# Antibody Fv variants against a molybdopterin synthase sulfur carrier subunit

The target was the molybdopterin synthase sulfur carrier subunit from Lewinellaceae.

Target sequence: MEKITLLCFGVARDITGAGNVSLHLRPRPSVADVRQQLIADYPAFGELVSFAIARNEEYADPDEVVENGDVLAIIPPVSGG

Starting Fv, with VH and VL each numbered sequentially: VH: EVQLVESGGGLVQPGRSLRLSCAASGFTFSSYKMNWVRQAPGKGLEWVSGISHDGSLTSYADSVQGRFTISRDNGKNSLYLQMNSLRAEDTALYFCAKEGGGVASLFALDVWGQGTMVTVSS VL: QSELTQPRSVSGSPGQSVTISCTGSSSNKPLMLFVHWYQQHPGKAPKLLISGKNKRASGVPDRFSGSKSGNTASLTISGLQAEDEADYYCQSFDFNADVLVFGTGTDVTVL

Folding the sequences together gives this model.
Amino acid sequence: MEKITLLCFGVARDITGAGNVSLHLRPRPSVADVRQQLIADYPAFGELVSFAIARNEEYADPDEVVENGDVLAIIPPVSGG
Amino acid sequence: EVQLVESGGGLVQPGRSLRLSCAASGFTFSSYKMNWVRQAPGKGLEWVSGISHDGSLTSYADSVQGRFTISRDNGKNSLYLQMNSLRAEDTALYFCAKEGGGVASLFALDVWGQGTMVTVSS
Amino acid sequence: QSELTQPRSVSGSPGQSVTISCTGSSSNKPLMLFVHWYQQHPGKAPKLLISGKNKRASGVPDRFSGSKSGNTASLTISGLQAEDEADYYCQSFDFNADVLVFGTGTDVTVL
């Protein structure tokens, strides 16, 4: 199991209670695996209209593999007004 | 064109209160996090406070925590800063600033107003 | 306490390149993950130049570029021009404190 850390801000920080959250996953997980584990550990994320994961300052596709040294962030939904 | 226009600055005595306003136009105001940034005469930029798009989350610099309150009215496209218990060190030009929307612009302040001057002096 | 340290001043002749550093604490690694750059001419509001991964804001010439390595972000102005004489600030977000942080500022002089 590897420790995967995601940066939290906005509503994500409110859900996790901190500026980051750590997940434990098999080595080299996909972004989809990370997303799934995040919702399992913090069900409130499943209740959001949407949220995304950014990898190295870009939105990440679900099939992308998380590598050592990657910077992950939870991108909360933006209200359209 | 995207614009932010601050108002409400002036000369006040220490211990008094002042309320700043920022009128936003040219973008969907309710979709973006907003901030106040100040600059004392001849000094650098100092972040003061930020507020989420719907007003539910706020944050403050230590120097203003407990004295200043940020708020917004999305129906009026307006951002506010209530400044209580003003001190001489609060003297500064106060800017209203909009955060960007994309991942590459996270936490970036992509549009600024021209500022409103607050002078706290006996 | 998070701090972004910049040199107080930097100078260069027209056509030269100058580089402005912005250094964060090694004890707060996430501080340097999202670094942005602003230009401020005297008496004017700051203007966003570069965000994140060297993304130039609208209307910013390509002689402005950003980079980062370790705990240091850098703004490079190549082909320095007289109108580049201004103050420059870096800025990031401190995820631990949930606050925006500005650098100390750099006065660029064109000789």

All structures and binding outcomes here were computed predictions, and none was measured experimentally.

## VL K53->G

VL K53, in CDR-L2, hydrogen-bonded to the backbone of target N56, lay against E57 and formed a salt bridge with E58. Glycine here scored far below the starting design, which remained the template. The variant could not be placed confidently on the target, probably because it had lost the side chain that anchored this acidic loop.

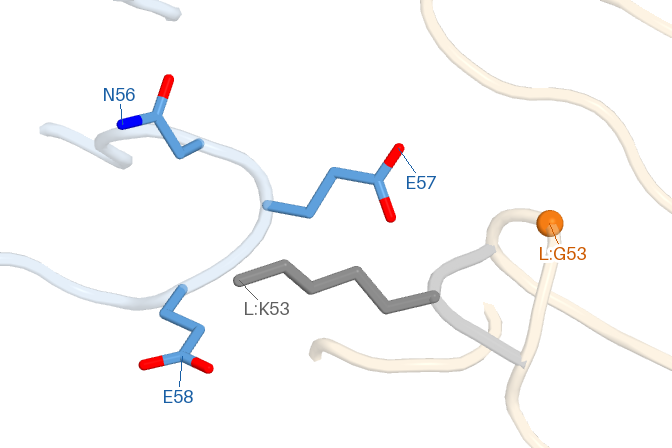
VL K53->G laid onto the template's pose, with the old residue in gray, the new one in orange and target N56, E57 and E58 in blue. Only one of the repeated predictions is pictured each time, with dashes for its possible hydrogen bonds; the text follows the consensus of the predictions, so the two can differ.

## VL K53->V

Valine replaced the same lysine, the partner of target N56, E57 and E58. This mutation was predicted to impair binding severely, and no reliable pose emerged. A short hydrocarbon branch apparently could not stand in for lysine's reach and charge.

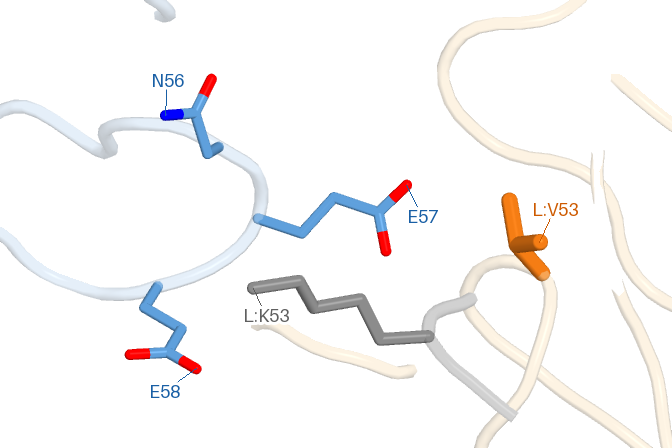
VL K53->V superposed on the template's pose, beside target N56, E57 and E58.

## VL F34->Y

In CDR-L1, VL F34 rested against target E57. Tyrosine scored about level with the template and was not kept. It maintained the E57 contact, while VH L106 picked up target I75. The shared ring seemed to do the work, with the hydroxyl adding little.

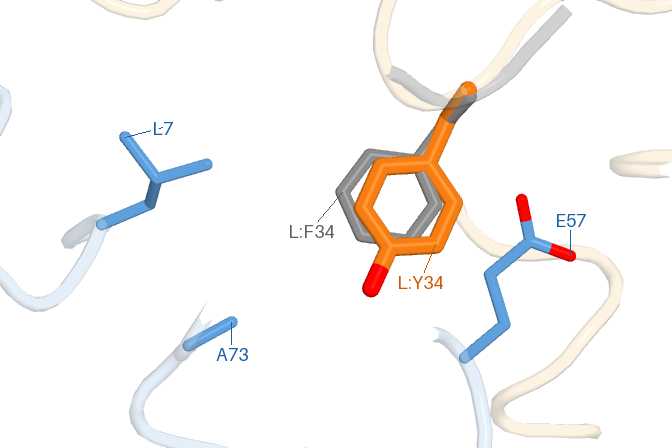
VL F34->Y with target L7, E57 and A73.

## VH F107->L

VH F107, in CDR-H3, sat against target F9. Changing it to leucine put the variant far below the template, with no dependable model of the complex. Leucine is also hydrophobic, so the site probably needed the size and flat face of the ring.

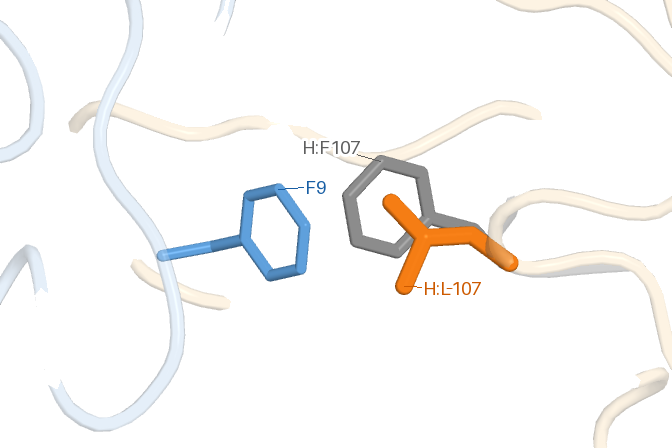
VH F107->L laid onto the template's pose, next to target F9.

## VH S31->Q

VH S31, in CDR-H1, only grazed target V78 and S79. Glutamine left predicted binding essentially unchanged, and the template kept its serine. The longer side chain merely brushed V78, suggesting a peripheral position.

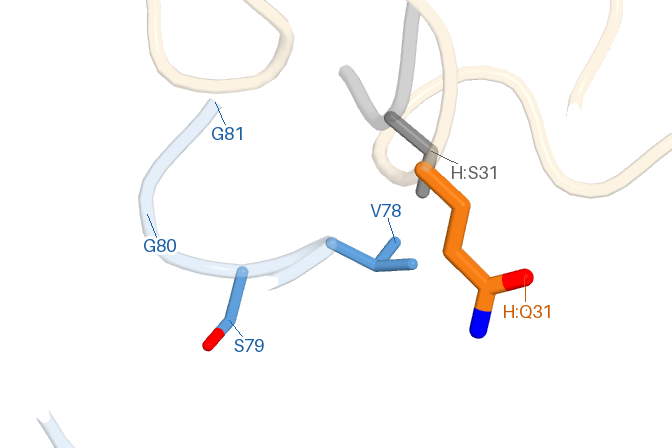
VH S31->Q near target V78, S79, G80 and G81.

## VL K29->P

VL K29, in CDR-L1, had no consistent contact with the target. With proline there, the design scored above the template and replaced it. VL P29 lay against target L7 and N20, and L7 gained VL F34 as a neighbor while losing VL P30. Proline restricts the backbone, so it may have helped by shaping the loop as well as by touching the target's strands.

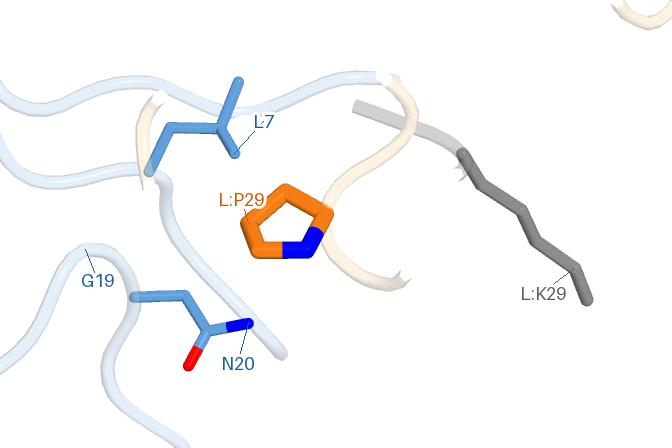
VL K29->P with target L7, G19 and N20, the earlier binder laid onto the new pose.

## VL K53->R

In the new template, VL K53 still engaged target N56, E57 and E58, and also made a backbone hydrogen bond to E57. Arginine was predicted to impair binding. It only skimmed E57, and VL F95 lost contact with target G19. Keeping the charge preserved a pose, unlike glycine or valine, but the broad guanidinium group presumably fitted less well than lysine's compact amine.

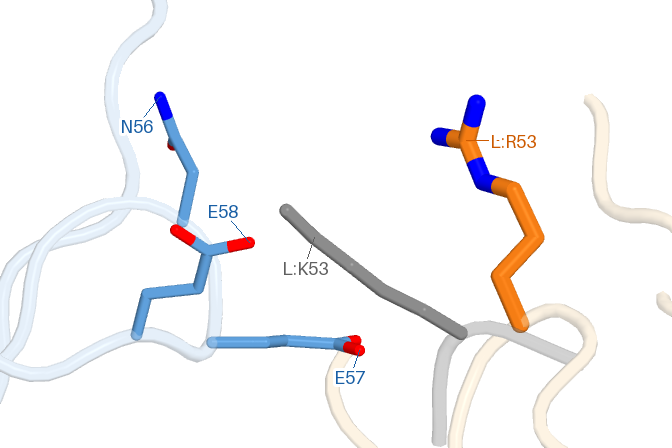
VL K53->R beside target N56, E57 and E58.

## VL D98->S

VL D98, in CDR-L3, leaned against target R13. The serine variant scored far below the template and had no trustworthy pose. Although no salt bridge had been seen, the aspartate's negative charge may have helped accommodate the arginine.

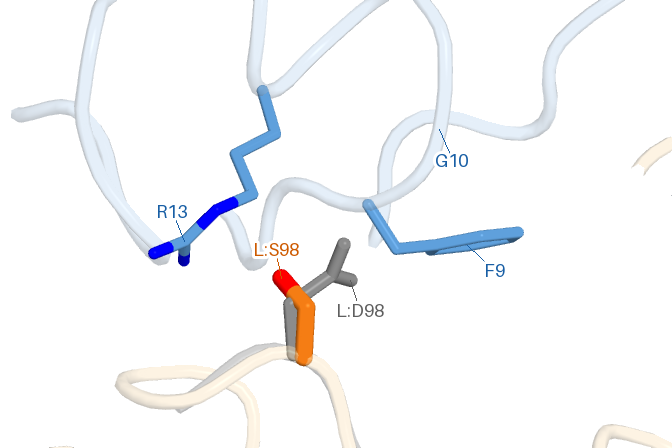
VL D98->S superposed on the template's pose, with target F9, G10 and R13.

## VH L57->R

VH L57, in CDR-H2, contacted target G10. Arginine was predicted to improve binding and joined VL P29 in the template. It kept the G10 contact and formed a salt bridge with target D14, on a helix. That pairing likely outweighed the cost of approaching the positive charge of target R13.

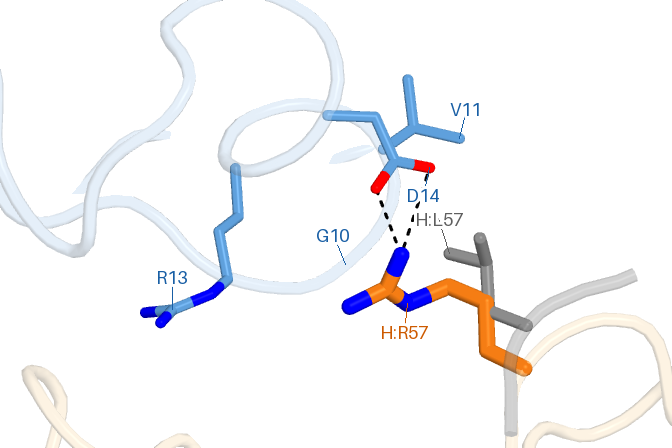
VH L57->R with target G10, V11, R13 and D14.

## VL F93->W

VL F93, in CDR-L3, made only glancing contact with target F9 in this template. Tryptophan made no appreciable difference to the prediction and was not carried forward. Its contact with F9 was just as marginal, so the larger ring apparently added little useful surface.

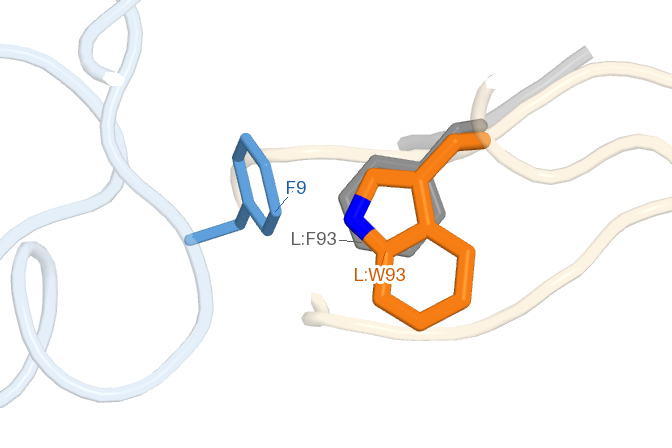
VL F93->W next to target F9.

## VL D98->Y

This trial put tyrosine in place of VL D98, the neighbor of target R13. A large loss of binding was predicted, and the complex could not be modelled with confidence. Since both a small and a large neutral residue fared badly, the missing carboxylate was a likelier cause than size alone.

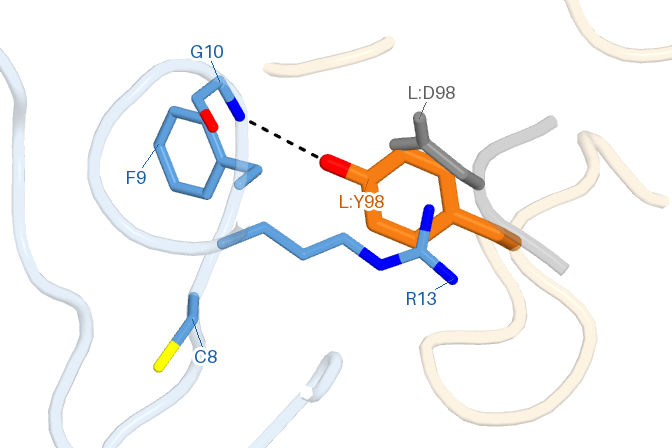
VL D98->Y with target C8, F9, G10 and R13.

## VH F107->Y

Tyrosine added only a hydroxyl to VH F107, the ring against target F9. The variant fell far below the template, and its placement on the target was uncertain. Taken with the leucine result, this suggested a snug nonpolar site that needed a ring and could not accept a polar tip.

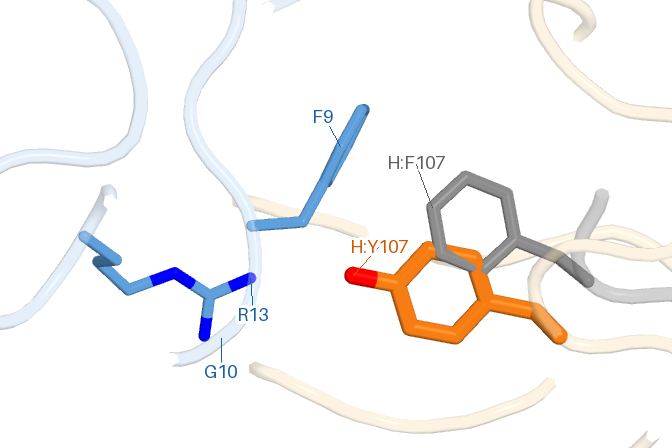
VH F107->Y with target F9, G10 and R13.

## VL F34->K

VL F34 by now touched both target L7 and E57. Mutation to lysine was predicted to impair binding greatly. The lysine formed a salt bridge with E57 but no longer touched L7, and VL P29 parted from target N20. Given that tyrosine had been tolerated, an aromatic ring probably mattered more here than another charge at E57, which VL K53 and K68 already engaged.

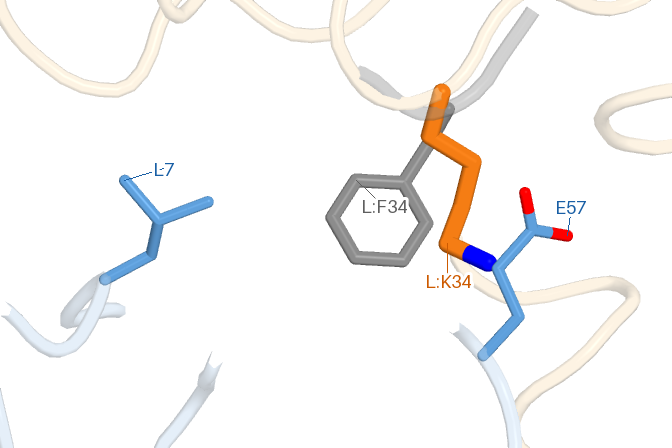
VL F34->K with target L7 and E57.

## VH V103->Y

VH V103, in CDR-H3, nestled among target A54, E57, E58, Y59 and I75. Tyrosine scored below the template. It retained those neighbors and added hydrogen bonds to the backbone of E57 and E58. Elsewhere, however, VL P29 lost target N20, VL F34 lost target L7, and VL K53 lost its backbone hydrogen bond to target E57. The bulkier residue may have nudged the target away from VL.

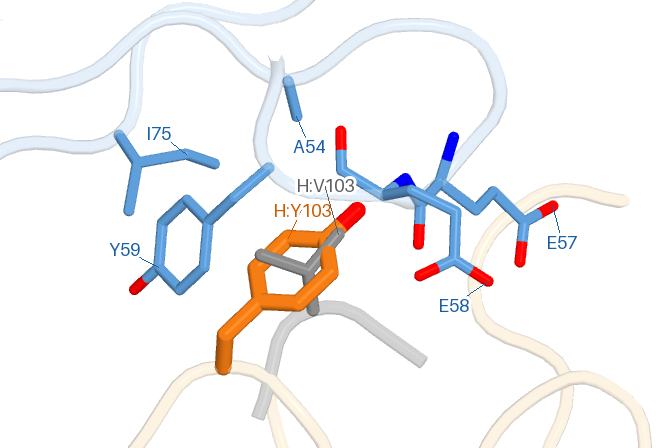
VH V103->Y among target A54, E57, E58, Y59 and I75.

## VH G101->T

VH G101, also in CDR-H3, made no persistent contact with the target. The threonine variant scored above the template and took its place. VH T101 reached target S79, and VL F34 gained a backbone hydrogen bond to target E57. Meanwhile, VH V103 lost target A54, VL P29 lost target N20, and VL L33 lost target L7. The new contacts or a stiffer loop may have helped, but this mixed exchange did not by itself explain the gain.

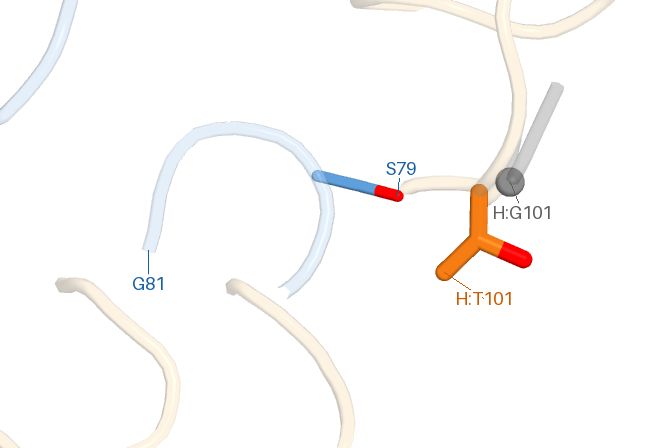
VH G101->T beside target S79 and G81.

## VL K29->P + VH L57->R + VH G101->T

The best design of the series carried these three mutations. It scored far above the starting Fv, and its interface was predicted with confidence.

Final Fv: VH: EVQLVESGGGLVQPGRSLRLSCAASGFTFSSYKMNWVRQAPGKGLEWVSGISHDGSRTSYADSVQGRFTISRDNGKNSLYLQMNSLRAEDTALYFCAKEGTGVASLFALDVWGQGTMVTVSS VL: QSELTQPRSVSGSPGQSVTISCTGSSSNPPLMLFVHWYQQHPGKAPKLLISGKNKRASGVPDRFSGSKSGNTASLTISGLQAEDEADYYCQSFDFNADVLVFGTGTDVTVL

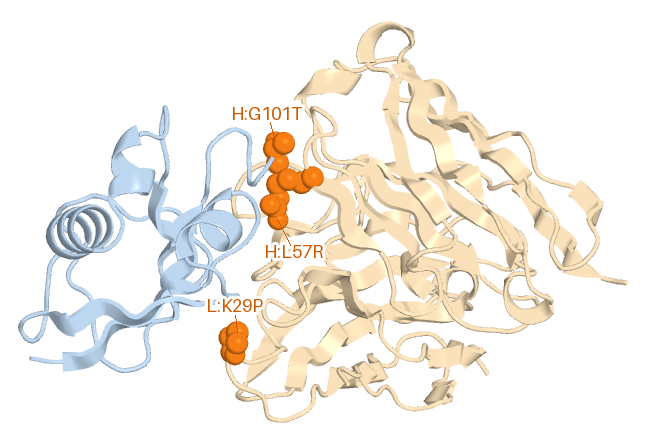
The whole final complex, with the target in pale blue, the Fv in pale orange and the side chains of VL P29, VH R57 and VH T101 as orange spheres.

At the target's acidic loop, N56 to Y59, the predictions favored lysine at VL 53, an aromatic ring at VL 34 and compact valine at VH 103. Around target F9, R13 and D14, they favored phenylalanine at VH 107, aspartate at VL 98 and arginine at VH 57. Proline at VL 29 and threonine at VH 101 were preferred beside target L7 and S79, respectively.

Other contacts persisted without being tested by mutation. These included VL K68 paired with target E57, VH L106 and VL F95 against target F9, and backbone hydrogen bonds from VL F95 and N96 to target R13.

The predictions disfavored even conservative replacements of VL K53 or VH F107, as well as neutral residues at VL 98. They also went against lysine at VL 34 and tyrosine at VH 103, where a new salt bridge or hydrogen bond came with a loss of packing elsewhere.